# An antibody Fv against a Halobacteriales pyridoxamine 5'-phosphate oxidase domain protein

The starting design was an antibody Fv that sat with both its heavy and light chains against the target, a pyridoxamine 5'-phosphate oxidase N-terminal domain-containing protein from Halobacteriales. All structures and binding outcomes here were predicted by computation, and none came from an assay.

Target sequence: MMGHYTTRADYTYASGGLLLNLSHWDGPAKASREFGPRPKFDAFVGERMASIPEDDRDLFEKKTFAHVATMLPNGMPHVTPVWIGYDADENRLLVNTERHRRKAKNVENDPRVGVSMTDPDDPYRALSVVGEVDEITTEGAREHIDELARRYTGDDYAPEIQSERVLLKIRPDRVF

Starting design: VH: EVTLKESGPALVKPTQTLTLTCTFSGFSPLIPGVGFGWIRQPPGKALEWLANINAVNIEFYNPSLKNRLTISKDTSKNQVVLTMTNMDPVDTATYYCARDNGGPFDVWGQGTMVTVSS VL: DIQMTQSPSSLSASVGDRVTITCLASEDVDGDLAWYQQKPGKAPKLLIYAADILQSGVPSRFSGSGSGTDYTLTISSLQPEDFATYYCQQYFVFPTTFGGGTKVEIK

Backbone model:
């Protein structure tokens, strides 16, 4: 018996290009599937995303390693270390990667992310964020990776760029 | 220019421990998503992955060999070191150091031939 | 662990021929697949990563395709310098694994 709720061939398989089987049913026509990754009330709820506490902003000014959790196609979490940025004007965490990398592929498919970091000067001081990638852009990605490289290594980003650099912008939904 | 170069003994006796050093230059080892791997190739045979170490020193090992392998990195010397214990003639191979750049190995050393015999 | 099966193990072809090499993964690797060229006495050289992205400096006659478990390296017009052994690698999960290789000989 297939545990399908959907009336169409939605793809959830993890191997051979087949979808992992998600049980679907033909729910009400007004199902929340009409929303993208954000609620339809963005103008009303845009100010309700979580703020990064001012006392934690210094974590984005020093050599803090963050760990980003993204969702593999089979639904398992994938966690890797990253250099982390923060755009205070937009209230977005910034992760810079290349489009072919696993974390970029993962968030294209499922934008949900978790981010955790500890203070490099105090391992018991931490900041954790649950949120979604709401923008993936090449705009400013080269300048941003240079900025990160200067912070962490002291020099502009020197390694050869293998593929398109992208900036993942993470909207913080909850901070703890 | 990114370079990697393997060094170590050309001849090792059975049961001895092999230590190989990879000296790298031309890139920062602190970049997340960039790491190092060791791959070997017996004469006339396929490539076999041995171990990886990432920017934050997390180590990954071939499960069939994991209790024989140790990988480490000394960023102050620009070196990655592989140690393999209890060498046997079947371990005779060319050993390669390579840069792991997001999964694929985009830069390789020239390789070093290690012969294990009495 | 994900096993990679390459076929054929060897082939002979003439200059100008279209050559196709396949790599079958035992589990879905979601396009995290690389192709390498190795000439006798030399280190492997990365040709293609992410299943279909050409590494910088690699001639455009090389191309990659595939998804899921089935991947293909194509050389559209074989040249004398393409005599080599070709390997696939999955890097979706550790342990990362290589195929058994395909030796390409020029007639």
């Amino acid at each position: 018996m297939m545990g399908h709720y959907t009336t169409r061939a939605d793809y959830t398989y993890a191997s051979g290009g087949l979808l992992l089987n998600l049980s679907h049913w033909d729910g009400p026509a007004k199902a929340s599937r009409e929303f993208g990754p954000r609620p339809k009330f963005d103008a009303f709820v845009g100010e309700r995303m979580a703020s990064i506490p001012e006392d934690d902003r210094d974590l984005f000014e020093k050599k803090t390693f963050a760990h980003v959790a993204t969702m593999l196609p089979n639904g398992m979490p994938h966690v890797t270390p990253v250099w982390i940025g923060y755009d205070a004007d937009e209230n977005r965490l910034l992760v810079n990667t290349e489009r072919h990398r696993r974390k970029a592929k993962n968030v294209e498919n499922d934008p949900r992310v978790g981010v955790s970091m500890t203070d490099p000067d105090d391992p018991y001081r931490a900041l954790s964020v649950v949120g979604e990638v709401d923008e993936i852009t090449t705009e400013g990605a080269r300048e941003h990776i240079d900025e990160l490289a200067r912070r962490y290594t002291g020099d502009d980003y020197a390694p050869e760029i293998q593929s398109e650099r992208v900036l993942l912008k993470i909207r913080p939904d909850r901070v703890f | 220019e990114v370079t990697l170069k393997e060094s170590g003994p050309a001849l090792v006796k059975p049961t001895q421990t092999l230590t190989l050093t990879c000296t790298f230059s031309g890139f920062s080892p602190l970049i997340p998503g960039v790491g190092f791997g060791w791959i070997r190739q017996p004469p006339g045979k396929a490539l076999e992955w041995l171990a990886n170490i990432n920017a934050v020193n997390i180590e990954f090992y071939n499960p069939s060999l994991k209790n024989r392998l140790t990988i480490s990195k000394d960023t102050s010397k620009n070196q990655v070191v592989l140690t393999m214990t209890n060498m046997d003639p079947v371990d005779t191979a060319t050993y390669y150091c390579a840069r792991d750049n997001g999964g694929p190995f985009d830069v390789w050393g020239q390789g070093t031939m290690v012969t294990v015999s009495s | 662990d994900i096993q990679m099966t390459q076929s054929p193990s060897s082939l002979s072809a003439s200059v100008g021929d279209r050559v196709t090499i396949t790599c079958l993964a035992s589990e879905d690797v979601d396009g995290d697949l690389a192709w390498y060229q190795q000439k006798p006495g030399k280190a492997p050289k990365l040709l293609i990563y992410a299943a279909d992205i050409l590494q910088s400096g690699v001639p455009s006659r090389f191309s990659g395709s595939g998804s899921g478990t089935d991947y293909t390296l194509t050389i559209s017009s074989l040249q004398p310098e393409d005599f080599a052994t070709y390997y696939c690698q999955q890097y979706f999960v550790f342990p990362t694994t290589f195929g058994g290789g395909t030796k390409v000989e020029i007639k």

Numbering runs sequentially along each chain rather than by an antibody scheme. Binder residues are marked heavy or light, and all others belong to the target.

In CDR-H1, heavy L30, I31 and P32 gathered around target W83, while heavy V56 in CDR-H2 rested on F65 and P81. From CDR-H3, heavy N101 hydrogen-bonded to R101 and Q162. Light Y49, A50 and I53 covered target H100. In CDR-L1, light D30 formed a salt bridge with R102, and light D32 paired with R102 and K105.

## CDR-H1 and the surface around target W83

Trial 1, heavy P32→W, made the modelled interaction much weaker. The proline had nestled against V82 and W83, whereas the tryptophan only grazed Y157, and the pose shifted. The indole was probably too bulky for that spot.

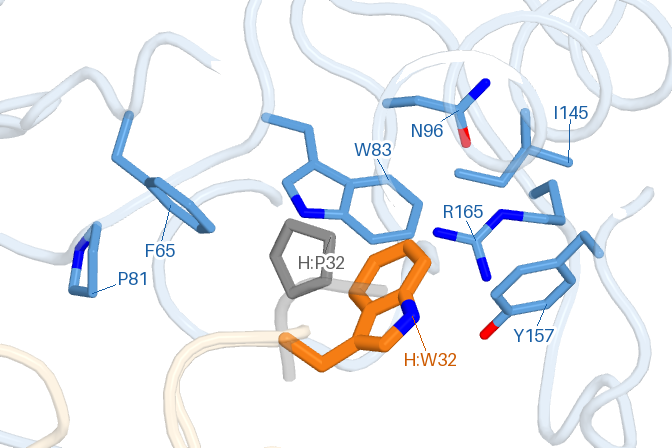
Heavy P32→W, with the old side chain in gray, the new one in orange and target residues, including W83 and Y157, in blue. Throughout, dashed lines are the polar contacts of just the one model drawn; some don't hold up in repeat predictions, and the text doesn't count them.

Trial 2 tried heavy I31→E + heavy P32→L, and predicted affinity was lower. The glutamate kept the isoleucine's contacts with W83, Y157 and P159, and the leucine added F65 and P81 to those of the proline. Contacts alone did not explain the loss. A charge on a largely nonpolar surface or a less rigid loop might have, but the mutations were not separated.

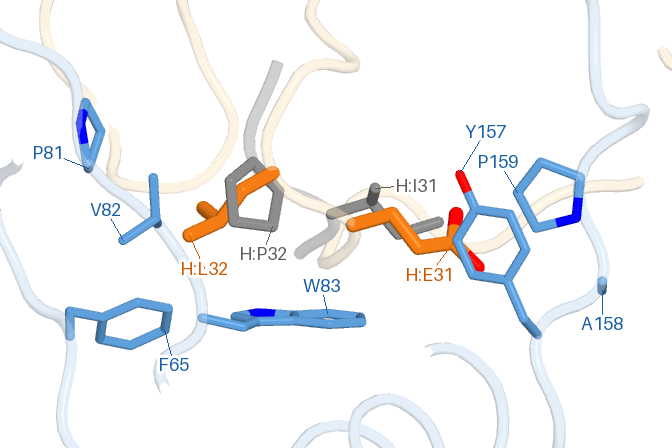
Heavy I31→E + heavy P32→L, shown with target F65, P81, V82, W83, Y157 and P159.

Heavy P32→Y, in trial 3, weakened the modelled interaction. The tyrosine lay against P81, V82 and W83 and hydrogen-bonded to the N96 backbone. However, the pose moved, heavy I31 left Y157, and light Y49 lost its bond to the Q162 backbone. Compact proline seemed to fit best, and the starting design remained the best design so far.

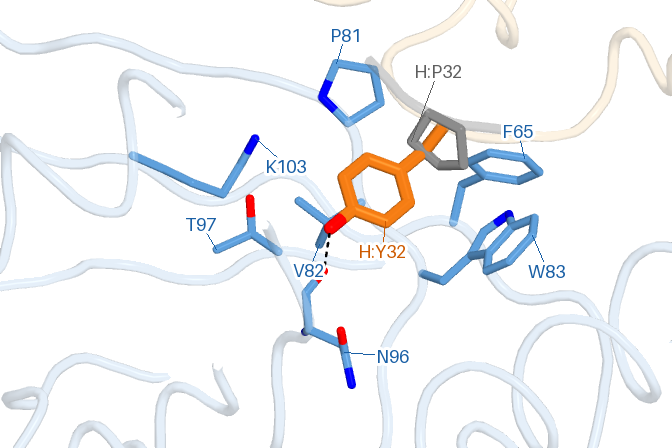
Heavy P32→Y among target P81, V82, W83 and N96.

## The basic stretch from target R101 to K105

In trial 4, light G31→Q left predicted affinity essentially unchanged. Glycine and glutamine alike only brushed K105, so the longer side chain apparently found nothing useful. The glycine stayed.

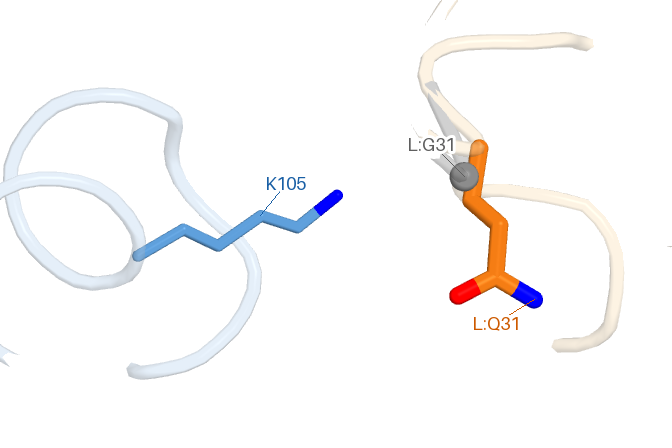
Light G31→Q beside target K105.

Trial 5 introduced heavy G33→D, and the modelled interaction got stronger. The glycine had hardly reached R101, but the aspartate lay against it and formed salt bridges with R101 and K103. Giving these basic side chains a counter-charge was the likely benefit, and the mutation was carried forward.

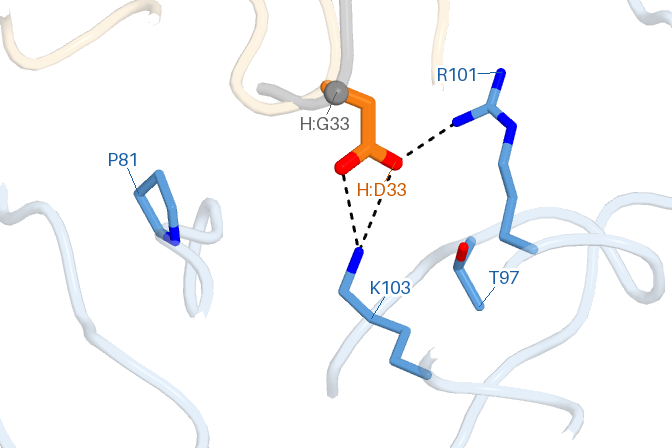
Heavy G33→D with target P81, T97, R101 and K103.

## CDR-H3 and the surroundings of target H100, R102 and Q162

With heavy P104→Y in trial 6, predicted affinity was higher. The proline had made no lasting contact, while the tyrosine hydrogen-bonded to H100 and Q162. In the adjusted pose, heavy N101 also picked up a backbone hydrogen bond with R101 and regained its bond to Q162. A long side chain with a polar tip seemed to span a gap to these loops, and it was kept.

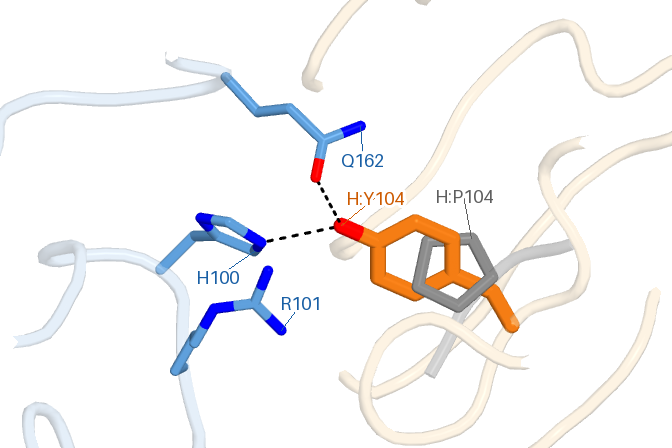
Heavy P104→Y with target H100, R101 and Q162.

Trial 7 combined heavy V34→L + light F92→L and strengthened the modelled interaction. Heavy L34 just reached P159, where the valine had had no stable partner. Light L92 stayed against R102 but gave up the phenylalanine's contact with L72. The pose shifted, and heavy N101 lost its backbone bond with R101. These changes offered no clear reason for the gain, and neither mutation could be credited alone. Both entered the best design so far.

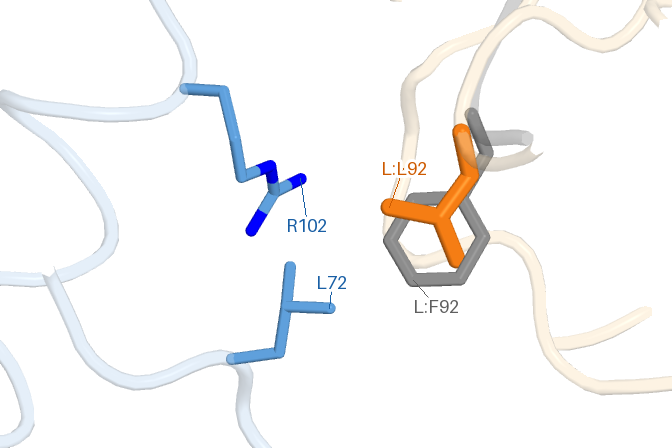
Light F92→L beside target L72 and R102.

After heavy D33→G + light Y49→F in trial 8, predicted affinity was about the same. The salt bridges to R101 and K103 disappeared, and the phenylalanine, lacking a hydroxyl, lay on H100 and Q162 without the bond to the Q162 backbone. New contacts may have compensated: heavy L34 settled onto P159, heavy N101 recovered its backbone bond with R101, and light Q55 bonded to Q162. The pair was not kept.

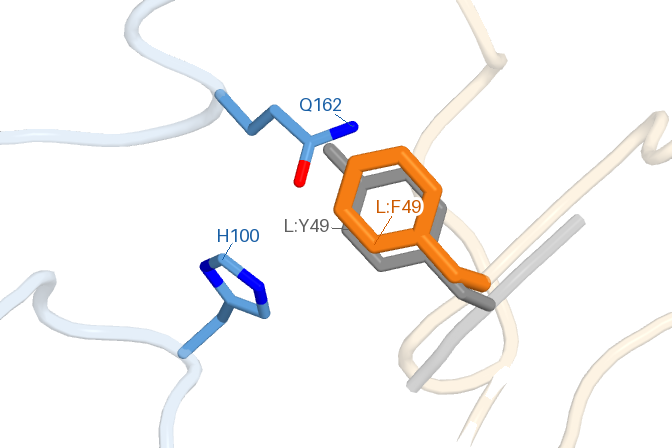
Light Y49→F with target H100 and Q162.

## CDR-H2 near target P81

Trial 9, heavy N54→F, lowered predicted affinity. The asparagine had skimmed P81, and the phenylalanine found no consistent partner. Although the altered pose brought heavy P32 onto F65 and heavy I58 onto P81, the ring may have been awkward to accommodate. The contacts left the cause unclear.

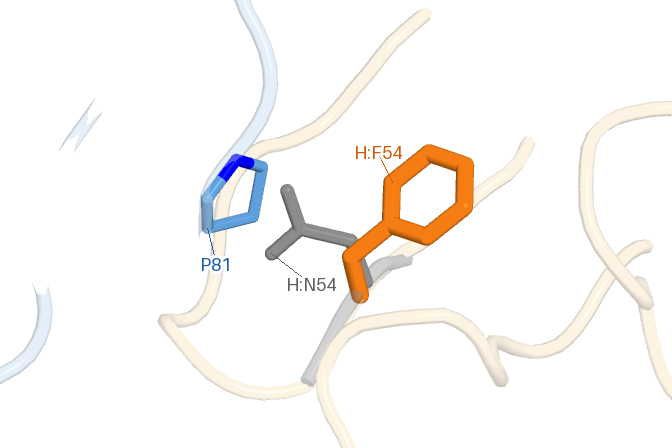
Heavy N54→F near target P81.

## Both chains along target H100 to K105

In trial 10, light D32→Y + light L92→W left the modelled interaction far weaker. The tyrosine touched and hydrogen-bonded to R102, but the aspartate's salt bridges to R102 and K105 were gone. The tryptophan lost the leucine's contact with R102 and merely grazed L72. As the pose moved, light D30 also lost its backbone bonds with R102 and K105. Removing an acid from this basic helix was a plausible cause, though the tryptophan's bulk could also have contributed.

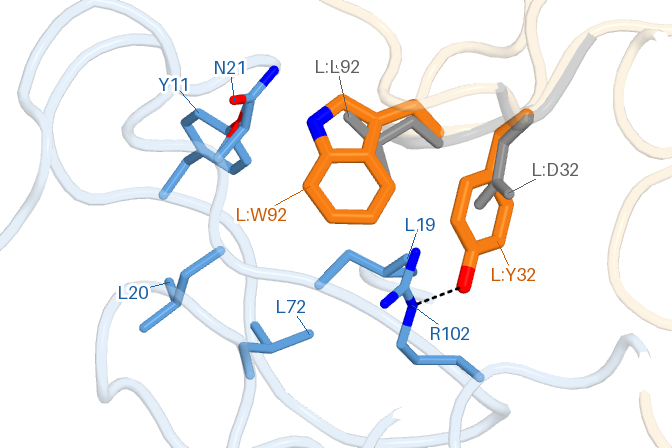
Light D32→Y + light L92→W near target L72 and R102, with the old binder laid onto the new pose.

Heavy D33→Q + heavy G102→D, in trial 11, made little difference to predicted affinity. The glutamine stayed against R101 and traded the salt bridges for a hydrogen bond to Y157. Meanwhile, in a shifted pose, heavy D102 formed its own salt bridge with R101, which the glycine had only brushed. The arginine could apparently take its counter-charge from either loop. Neither mutation was retained.

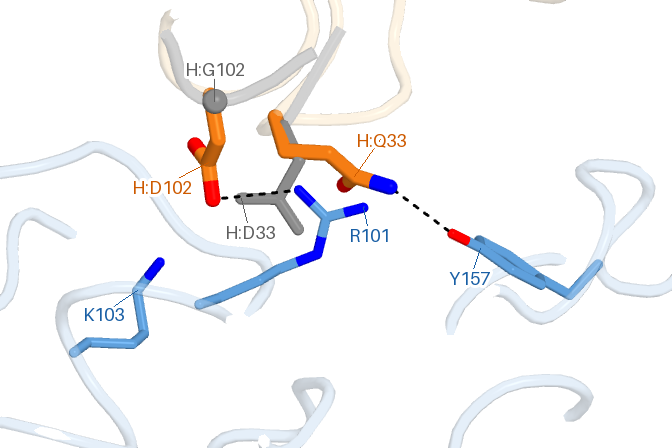
Heavy D33→Q + heavy G102→D with target R101, K103 and Y157.

Trial 12 tested light A50→T, and the modelled interaction held about level. The alanine had sat against H100, while the threonine made only glancing contact with H100 and K105. The pose shifted, costing light Y49 its bond to the Q162 backbone and light L92 its contact with R102, without an evident penalty. The alanine stayed.

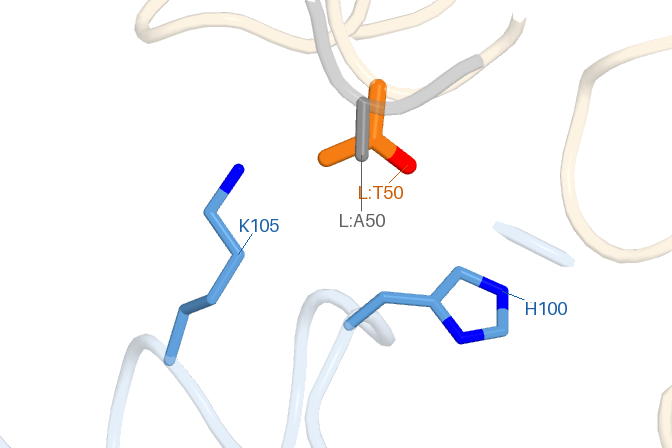
Light A50→T beside target H100 and K105.

With heavy D106→S + light L92→Y in trial 13, predicted affinity was again much the same. The aspartate had by then been only marginally in touch with Q162, so little seemed lost when the serine made no contact. The tyrosine leaned on R102 as the leucine had. Hydrogen bonds around R101 and Q162 rearranged with the pose, and the pair was not carried forward.

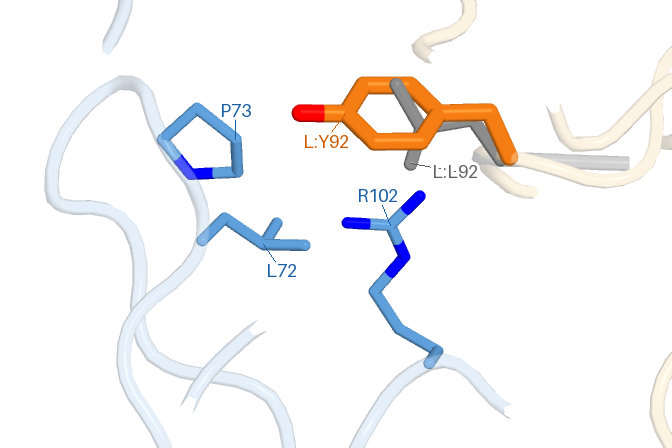
Light L92→Y with target L72, P73 and R102.

Trial 14, light D30→S, did not appreciably change the modelled interaction. The serine kept the backbone hydrogen bond with R102 but lost the salt bridge, the packing and the backbone bond with K105. This charge therefore looked dispensable, although the aspartate remained in the best design so far.

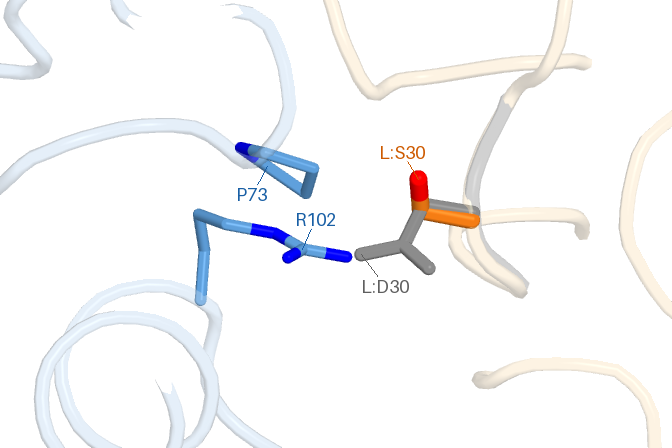
Light D30→S beside target P73 and R102.

## The heavy chain at target H67 and R101

In trial 15, heavy I58→D raised predicted affinity. The isoleucine had scarcely met H67, on a target strand, whereas the aspartate hydrogen-bonded to it. Heavy L30 also came to rest on F65. A carboxylate probably suited the polar imidazole better than a hydrocarbon did, and the mutation was kept.

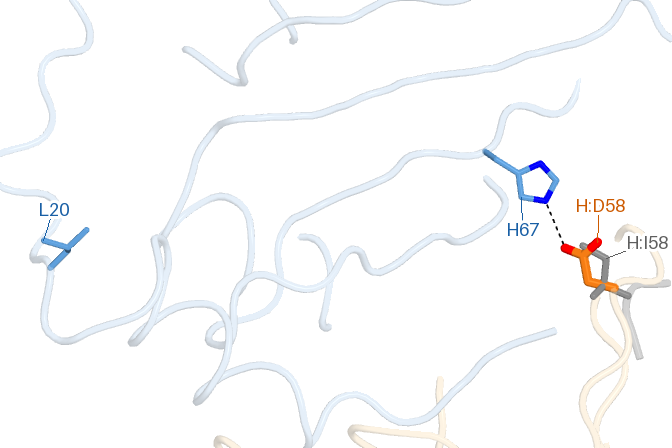
Heavy I58→D with target L20 and H67.

Trial 16 made heavy D33→E, and predicted affinity stayed about where it was. In a shifted pose, the glutamate held on to R101, exchanged K103 for R165 as a salt-bridge partner and hydrogen-bonded to Y157. It also approached the like charge of E98, which may have offset any gain. The aspartate stayed.

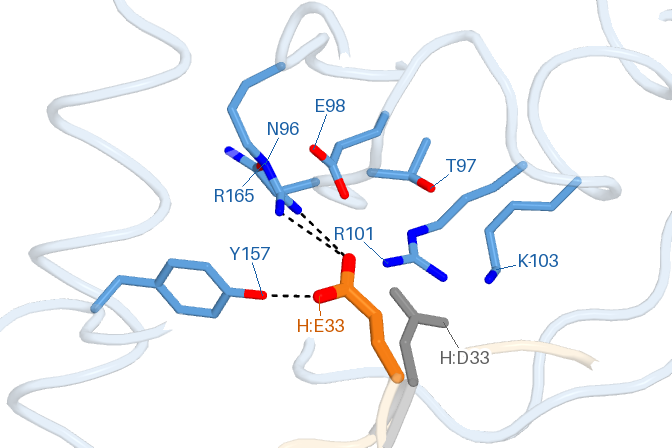
Heavy D33→E among target E98, R101, K103, Y157 and R165.

## The whole interface

The best design overall came from trial 15. It carried heavy G33→D + heavy V34→L + heavy I58→D + heavy P104→Y + light F92→L. Its predicted affinity was far higher than that of the starting design, and its interface was modelled with confidence.

Final design: VH: EVTLKESGPALVKPTQTLTLTCTFSGFSPLIPDLGFGWIRQPPGKALEWLANINAVNDEFYNPSLKNRLTISKDTSKNQVVLTMTNMDPVDTATYYCARDNGGYFDVWGQGTMVTVSS VL: DIQMTQSPSSLSASVGDRVTITCLASEDVDGDLAWYQQKPGKAPKLLIYAADILQSGVPSRFSGSGSGTDYTLTISSLQPEDFATYYCQQYLVFPTTFGGGTKVEIK

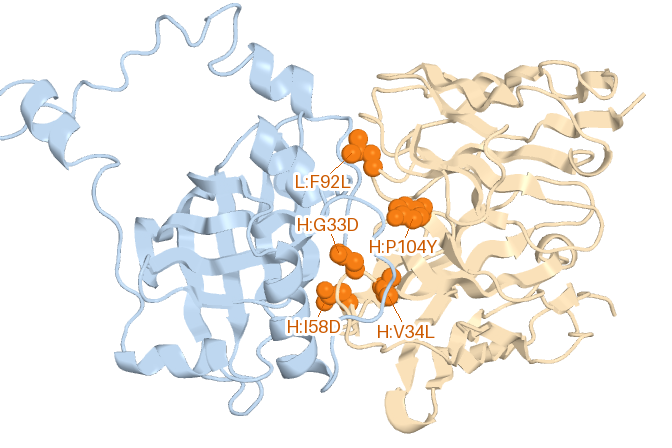
The whole final complex, with the target in pale blue, the binder in pale orange and side chains that differ from the start as orange spheres.

On the surface formed by F65, P81, V82 and W83, the predictions favored a design with nonpolar residues at heavy 30, 31, 32 and 56, with compact proline at heavy 32. Around that patch they favored polar partners: an acid at heavy 33 for R101, an aspartate at heavy 58 for H67, and a tyrosine at heavy 104 for H100 and Q162, alongside heavy N101. The leucines at heavy 34 and light 92 were supported only as a pair.

On the light chain, the favored design covered H100 with light Y49, A50 and I53 and kept light D32 against R102 and K105, while light 30, 31 and 50 tolerated the substitutions tried. The predictions argued against large aromatics at heavy 32, phenylalanine at heavy 54, glutamate at heavy 31 combined with leucine at heavy 32, and tyrosine at light 32 combined with tryptophan at light 92.